User: The target is thiosulfate sulfurtransferase from Flavobacterium: MKSKILFSTIFFFTLFFSYAQIKTVEVNAFAKEIKTTQKPQILDVRTPEEFAGGHIDNAANIDWQNENFVKNTEKLDKNKPVYVYCRSGKRSLKASEKLEELGFKKIYNLDGGYLQWNAESTKTAK

The starting antibody Fv, numbered sequentially along each chain (H: heavy, L: light, target residues unprefixed), is: VH: EVQLQQSGAELVRPGASVKLSCTASGFTYTISFAHWVKQRPEQGLEWIGRIYLREGFTRYAPKFQDKATITADTSSNTAYLQLSSLTSEDTAVYYCTRFFLVDPTDLAYWGQGTTLTVSS VL: DIQMTQTTSSLSASLGDRVTISCRASQDIDNDLNWYQQKPDGTVKLLIYYASKLHSGVPSRFSGSGSGTDYSLTISNLEQEDIATYFCQQDLMVPFTFGGGTKLEIK

Computed backbone of the complex, before any changes:
Amino acid sequence: MKSKILFSTIFFFTLFFSYAQIKTVEVNAFAKEIKTTQKPQILDVRTPEEFAGGHIDNAANIDWQNENFVKNTEKLDKNKPVYVYCRSGKRSLKASEKLEELGFKKIYNLDGGYLQWNAESTKTAK
Amino acid sequence: EVQLQQSGAELVRPGASVKLSCTASGFTYTISFAHWVKQRPEQGLEWIGRIYLREGFTRYAPKFQDKATITADTSSNTAYLQLSSLTSEDTAVYYCTRFFLVDPTDLAYWGQGTTLTVSS
Amino acid sequence: DIQMTQTTSSLSASLGDRVTISCRASQDIDNDLNWYQQKPDGTVKLLIYYASKLHSGVPSRFSGSGSGTDYSLTISNLEQEDIATYFCQQDLMVPFTFGGGTKLEIK
């Protein structure tokens, strides 16, 4: 008959400092990060109507306000950076927090959204 | 519910610096901004800048870019406004306002204001 | 910078009146507009955000409307506690500028 002695549990308190998975950046830094990333995952979380009116090249449109937002992000690679924007930066911050909850490792949020992106594009000679 | 407390009135000399504080409590929201607003009787309300508390990401009005420095201490839920090279033009009431982006609504609260007097 | 204009700086009305305060933006702000109330003691509260959404705890006699560059705050059935200065603010683009304010007085 084997008797098991109850051992006191060795409790490892690993203090994980919250690693910031979301980085909010201004338009010039956002553009630089995209340019230096191979096949960047660019996510436009605006409505389809807003997207059709103009968007960042190669962006995928996944509407934050759509009830299927979580399901629609399943095709994205959670281990690669995702570059998230909306019209002004508010919806994309909310979407970024959801993506972090879903396990995305690195999320870039565009401060000022497409409005700032578009304004900066108009300033520069083409 | 959400409670905002700003630091007390300040009387300072020209050329000095001052650091004002704004502490928030009574919430669990994760997306939190602090904005600073200047009010002079004849100038109305002027937006100084904001900080996203989680990241420390700041934006400033161009007018205040070289005057103001906004910082935060997330552990105490405190935002700070530092004003440098003070002049009589800096005499004003300074408000802290805290914005929370919460689905489906947004919430905002204002502190009581801090009076800064810059006098020789 | 986006300029916010409240052409009426002062407004007098009677208790029970319906009051409309106007705010104009120098460019389309796509409903990114807030309305604030500043009481005489300096207390400030958000009333309306995103042009028409009522902030938590604000009486339903307050309403916001408008689009593009033209926005309004309406106070129905004016009460004594509504004595205040009302400010609009755009929060579309930094700097998030305020209107000059409209001081509401009760006759």
């Amino acid at each position: 008959m084997k008797s098991k002695i109850l051992f006191s549990t060795i409790f490892f308190f690993t203090l994980f400092f919250s690693y910031a998975q979301i980085k909010t950046v201004e338009v010039n830094a956002f553009a630089k990060e995209i340019k230096t990333t191979q096949k960047p995952q660019i996510l436009d979380v605006r409505t389809p109507e807003e997207f059709a009116g103009g968007h960042i090249d190669n962006a995928a449109n996944i509407d934050w306000q759509n009830e299927n937002f979580v399901k629609n992000t399943e095709k994205l690679d959670k281990n690669k950076p995702v570059y998230v924007y909306c019209r002004s930066g508010k919806r994309s911050l909310k979407a970024s927090e959801k993506l972090e909850e879903l396990g995305f490792k690195k999320i870039y949020n565009l401060d000022g959204g497409y409005l700032q992106w578009n304004a900066e594009s108009t300033k520069t000679a083409k | 519910e959400v409670q905002l407390q700003q630091s007390g009135a300040e009387l300072v000399r020209p050329g000095a610096s001052v650091k004002l504080s704004c502490t928030a409590s009574g919430f669990t929201y994760t997306i939190s901004f602090a904005h600073w607003v200047k009010q002079r009787p004849e100038q109305g309300l002027e937006w100084i800048g904001r900080i996203y508390l989680r990241e420390g990401f700041t934006r400033y009005a161009p007018k205040f870019q070289d005057k103001a420095t906004i910082t935060a201490d997330t552990s105490s839920n405190t935002a700070y406004l530092q004003l440098s090279s003070l002049t009589s033009e800096d005499t004003a009431v300074y408000y802290c306002t805290r914005f929370f982006l919460v689905d489906p609504t947004d919430l905002a609260y204002w502190g009581q204001g801090t009076t800064l007097t810059v006098s020789s | 910078d986006i300029q916010m204009t409240q052409t009426t700086s002062s407004l007098s009305a009677s208790l029970g009146d319906r009051v409309t305060i106007s705010c104009r933006a120098s460019q389309d702000i796509d409903n990114d507009l807030n309305w604030y109330q500043q009481k005489p003691d300096g207390t400030v509260k958000l009333l309306i955000y995103y042009a028409s959404k009522l902030h938590s705890g604000v009486p339903s006699r307050f309403s916001g409307s408008g689009s593009g560059t033209d926005y309004s705050l309406t106070i129905s059935n004016l009460e004594q506690e509504d004595i205040a200065t009302y400010f609009c603010q755009q929060d579309l683009m930094v700097p998030f500028t305020f209107g000059g304010g409209t001081k509401l007085e009760i006759k």

All structures and binding outcomes here are predictions, with no measurements behind them.

After H:Y52H, how well does this binder bind?

Model: Probably far less well than before. In CDR-H2, H:Y52 rests against the target's L93, and with histidine there the model finds no reliable binding position. The smaller, more polar ring may cover that leucine poorly in these surroundings. The starting design remains the parent.

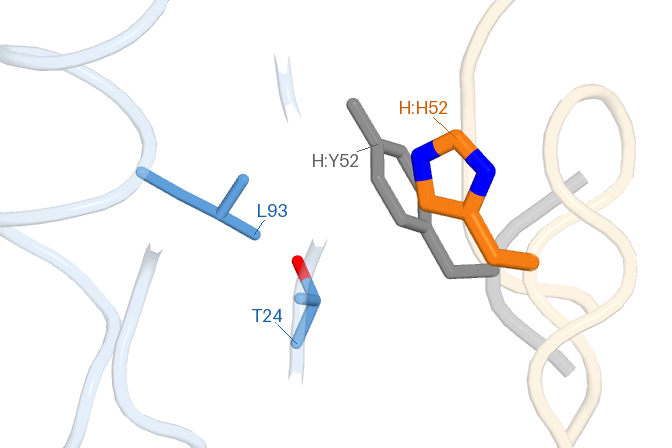
H:Y52H is overlaid on the parent's pose near T24 and L93, with the old side chain gray, the new one orange and target residues blue. Throughout, dashed lines are the polar contacts of just the one model drawn; the text counts only contacts that most of the models share.

User: Is binding to the target preserved in the H:A34M variant?

Model: No, it is predicted to be reduced. H:A34 in CDR-H1 has no consistent target contact, and the variant's placement is uncertain, so contacts don't explain the drop. Methionine may crowd the antibody's own interior. Alanine stays.

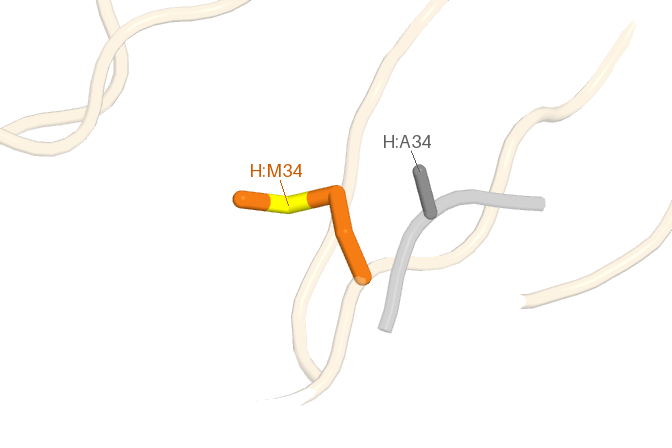
H:A34M is shown with no target residue near enough to draw.

User: Classify the effect of H:F33Y/H:Y52R/H:L101I on binding as increased, decreased or unchanged.

Model: Greatly decreased, by prediction. The original residues, one from each heavy-chain CDR, all meet L93, and H:L101 also touches K90. The variant has no dependable docking and is dropped. Added polarity and altered branching may spoil the fit around L93, but no single swap can be blamed.

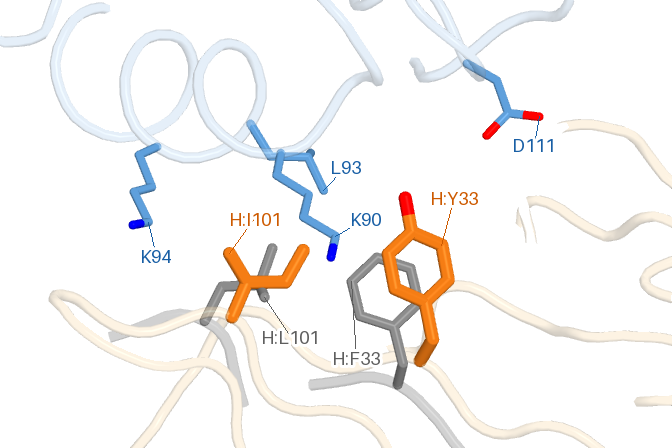
H:L101I and H:F33Y appear with target K90, L93, K94 and D111.

User: Could H:L101M/L:D30L/L:D32L weaken the interaction?

Model: Yes, it is expected to weaken it severely, so the parent stands. H:L101 lies against K90 and L93, while both CDR-L1 aspartates form salt bridges with R87. No convincing complex emerges after the swaps. Leucines cannot pair with arginine, which plausibly outweighs relieving the repulsion between L:D30 and the target's E50.

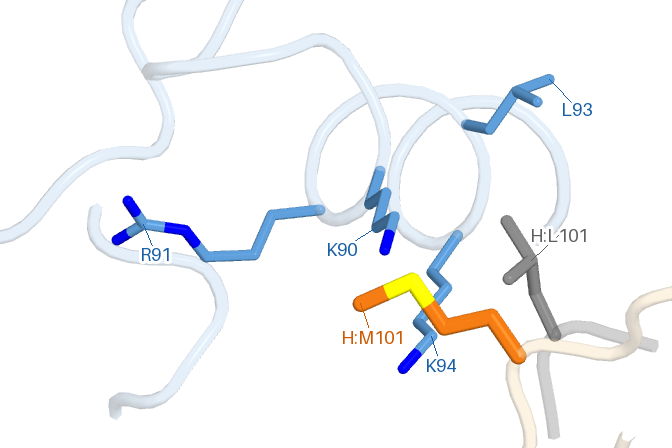
H:L101M is superimposed on the parent's pose beside target K90, R91, L93 and K94.

User: Characterise the binding outcome of H:F33E/H:Y52H.

Model: Strongly impaired binding is predicted. Two aromatic residues touching L93 become more polar, and the antibody can no longer be placed with confidence. This parent may have nothing to make up for the lost hydrophobic contact. The variant is set aside.

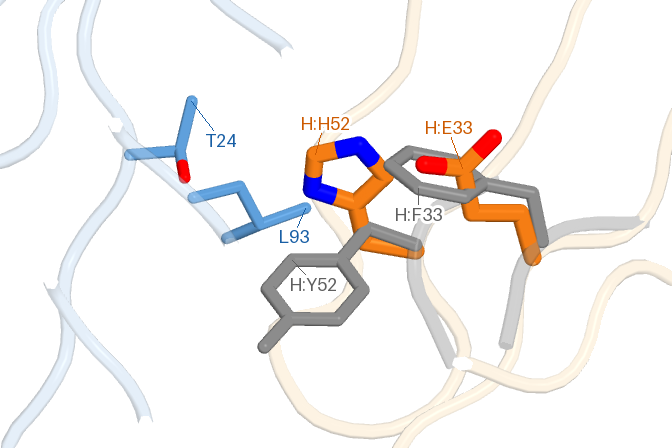
H:Y52H and H:F33E are drawn with target T24 and L93.

User: Is the H:D106W variant a poorer binder than the parent?

Model: Yes, a much poorer one in the model. H:D106 in CDR-H3 forms a salt bridge with K94, whereas the variant has no well-defined binding mode. Tryptophan removes the charge and adds bulk, and either could be responsible. The aspartate is retained.

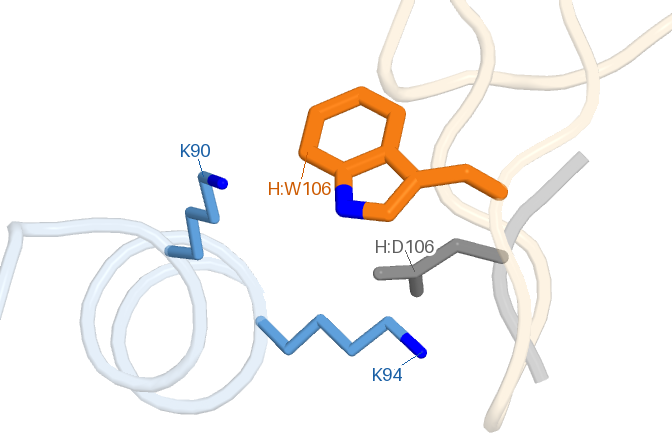
H:D106W is shown beside target K90 and K94.

User: After H:T30Q/L:L92P, how well does the antibody bind?

Model: Better than before, according to the prediction, and this becomes the parent. In CDR-H1, the hydrogen bond from H:T30 to E97 gives way to a glancing contact, while H:R54 gains a salt bridge with E97. In CDR-L3, proline keeps leucine's contact with L115 and also reaches S88. Either gain could help, and the swaps' contributions cannot be separated.

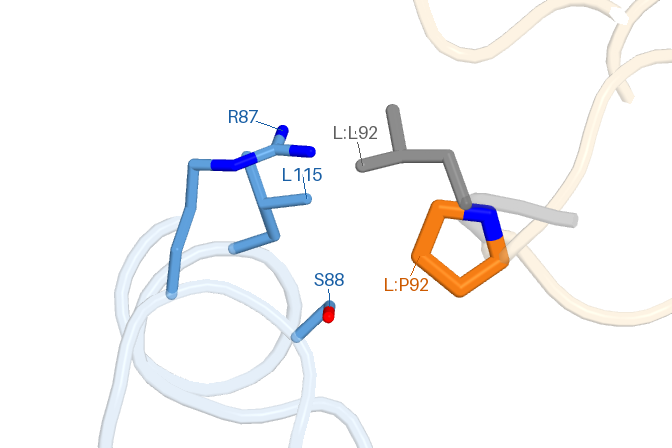
L:L92P appears with target R87, S88 and L115.

User: Is binding preserved when H:Y52H is made in this parent?

Model: No, predicted binding is sharply reduced. Histidine touches L93 as tyrosine does, but the antibody shifts and L:P92 loses S88. Keeping a local contact seems insufficient when the wider interface moves. The parent is unchanged.

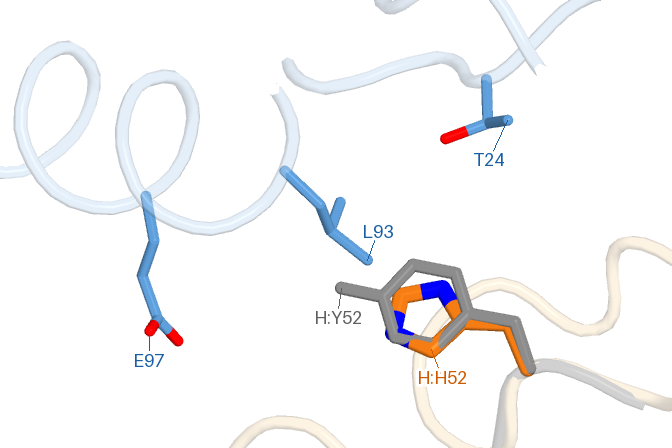
H:Y52H is drawn with target T24, L93 and E97.

User: Is binding increased, decreased or unchanged by H:F33E/H:Y52H/H:E55D?

Model: Increased in the model, making this the new parent. H:E33 only grazes L93, but H:H52 keeps that contact and also leans on T24 and hydrogen-bonds to it. The shorter H:D55 in CDR-H2 gives up packing against K23 and T24 while retaining the hydrogen bonds to T24, including its backbone. Nearby, H:I31 leaves L93, K94 and E97, H:S32 meets L93 and hydrogen-bonds to E97, and H:R54 settles against E97.

H:F33E/H:Y52H fares badly in the starting design, so context appears decisive. H:E55D may let histidine engage T24, though the inherited H:T30Q/L:L92P could also matter.

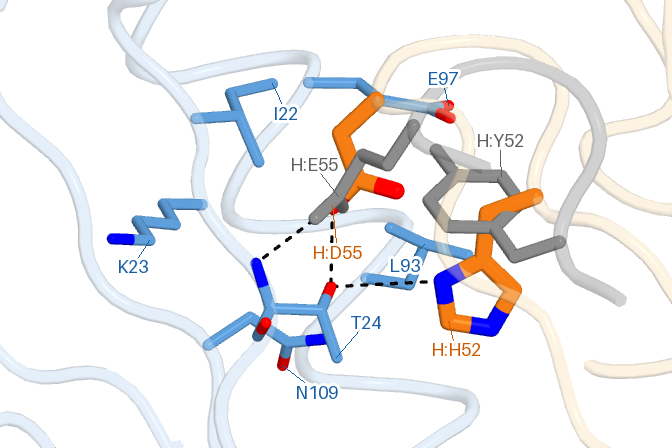
H:E55D and H:Y52H are shown among target I22, K23, T24, L93, E97 and N109.

User: Could H:I31L weaken the interaction?

Model: Unlikely; it is predicted to strengthen it, and is carried forward. Neither isoleucine nor leucine at this CDR-H1 position now touches the target consistently, and H:F100 loses contact with L93 and K94. The contacts don't account for the gain.

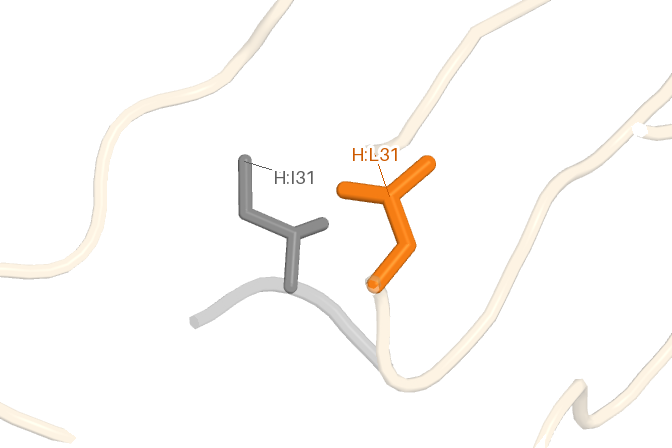
H:I31L is shown with no target residue within drawing range.

User: Characterise the binding outcome of H:V102G/L:D30S/L:D91R.

Model: Computed binding is heavily impaired, and the parent is kept. H:V102 in CDR-H3 nestles against K90, R91 and K94, while L:D30 pairs with R87 and L:D91 in CDR-L3 with K90. The variant yields no trustworthy structure of the complex. Glycine removes packing surface, serine removes a charge, and arginine probably repels K90, so any of them may contribute.

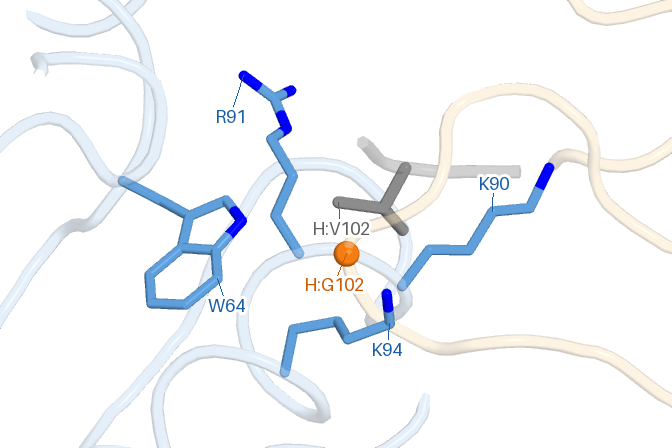
H:V102G is overlaid on the parent's pose with target W64, K90, R91 and K94.

User: Is H:S32I/H:R50S/H:R54Q a poorer binder than the parent?

Model: Yes, it is predicted to be far poorer, and is discarded. In the parent, H:S32 hydrogen-bonds to E97, H:R50 forms a salt bridge with D111, and H:R54 touches E97 and pairs with E100. The variant's own contacts are uncertain, but losing a hydroxyl and two CDR-H2 charges likely leaves these target acids short of partners.

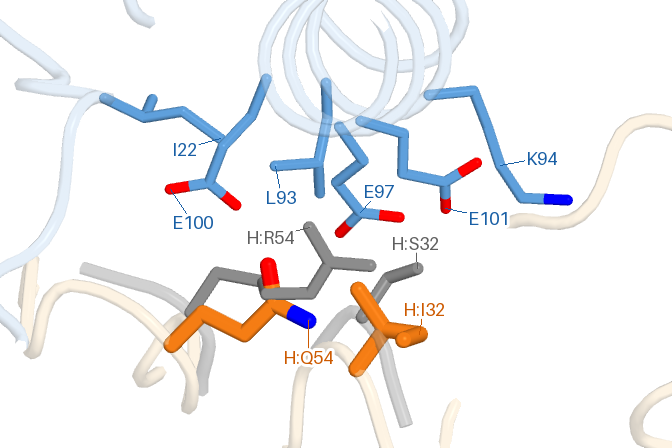
H:S32I and H:R54Q are placed on the parent's pose near target I22, L93, K94, E97, E100 and E101.

User: After H:F100W, how well does this binder bind?

Model: It is expected to bind better, and becomes the parent. Phenylalanine at this CDR-H3 position contacts K90, whereas tryptophan spans K90 and L93. L:D32 also gains a salt bridge with K90. The larger ring plausibly covers both the leucine and the lysine's hydrocarbon stem while leaving its charged tip available.

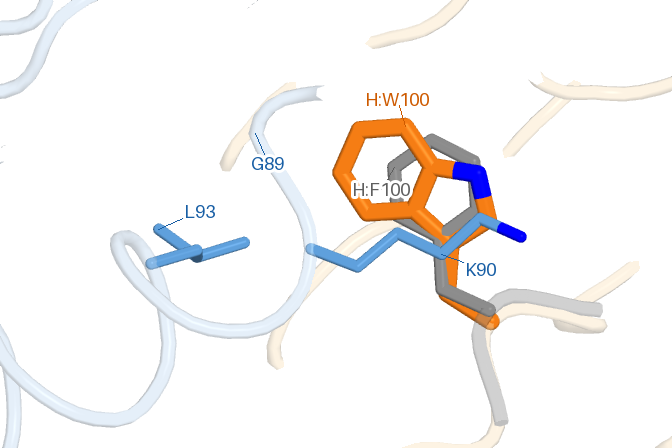
H:F100W appears beside target G89, K90 and L93.

User: Is binding preserved in H:F57L/H:W100E/L:M93I?

Model: No, modelled binding falls steeply, so the parent stays. H:F57 in CDR-H2 lies across T24, E26 and D111, H:W100 covers K90 and L93, and L:M93 in CDR-L3 touches L115. No clear bound arrangement is found for the variant. Losing two broad aromatic surfaces is a likely cause, though no swap is tested alone.

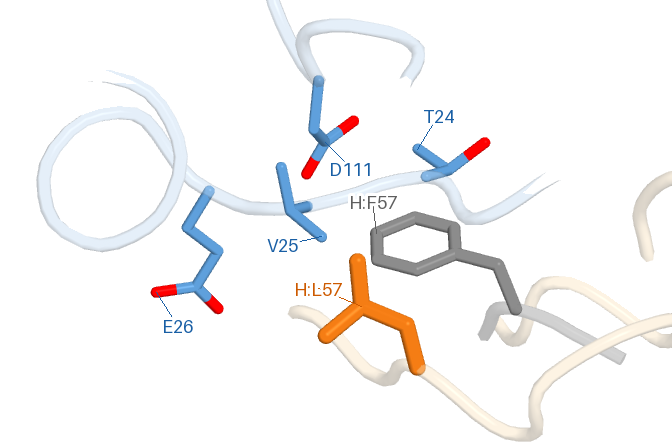
H:F57L is drawn with target T24, V25, E26 and D111.

User: Which design comes out best overall?

Model: The one carrying H:T30Q/H:I31L/H:F33E/H:Y52H/H:E55D/H:F100W/L:L92P. It is predicted to bind far better than the start, with a confidently modelled interface.

Its sequence is: VH: EVQLQQSGAELVRPGASVKLSCTASGFTYQLSEAHWVKQRPEQGLEWIGRIHLRDGFTRYAPKFQDKATITADTSSNTAYLQLSSLTSEDTAVYYCTRFWLVDPTDLAYWGQGTTLTVSS VL: DIQMTQTTSSLSASLGDRVTISCRASQDIDNDLNWYQQKPDGTVKLLIYYASKLHSGVPSRFSGSGSGTDYSLTISNLEQEDIATYFCQQDPMVPFTFGGGTKLEIK

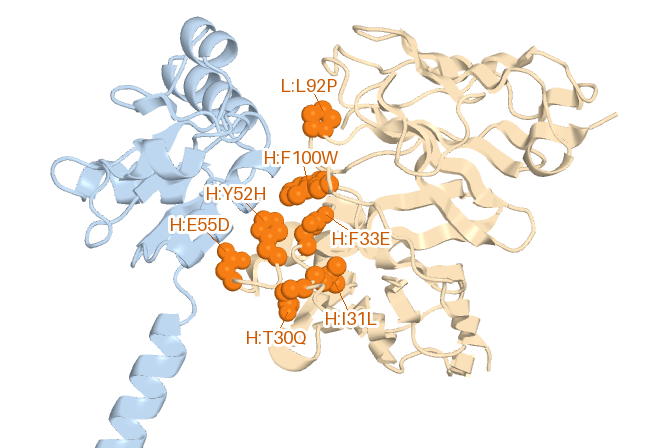
The whole final complex shows the target in pale blue, the binder in pale orange and the side chains that differ from the start as orange spheres.

User: What does this target want from a binder?

Model: The predictions favor matched charges around a packed helical patch. Acidic side chains suit the target's basic residues: L:D32 pairs with R87 and K90, L:D91 with K90, and H:D103 and H:D106 with K94. Arginines suit its acids, with H:R50 and H:R59 at D111 and H:R54 at E100 and E101.

For packing, they favor a large aromatic at H:W100 over K90 and L93, alongside the retained H:V102 on the same helix, H:F57 near T24 and E26, and L:M93 at L115. Compact polar residues supply hydrogen bonds, from H:S32 to E97 and from H:H52 and H:D55 to T24.

They argue against stripping or reversing paired charges, giving up the aromatics at H:F57 and H:W100, or putting methionine in place of H:A34, although much of this evidence comes from combined swaps. Polar replacements around L93 need particular care: H:Y52H is favored only together with H:F33E/H:E55D, in a parent already carrying H:T30Q/L:L92P.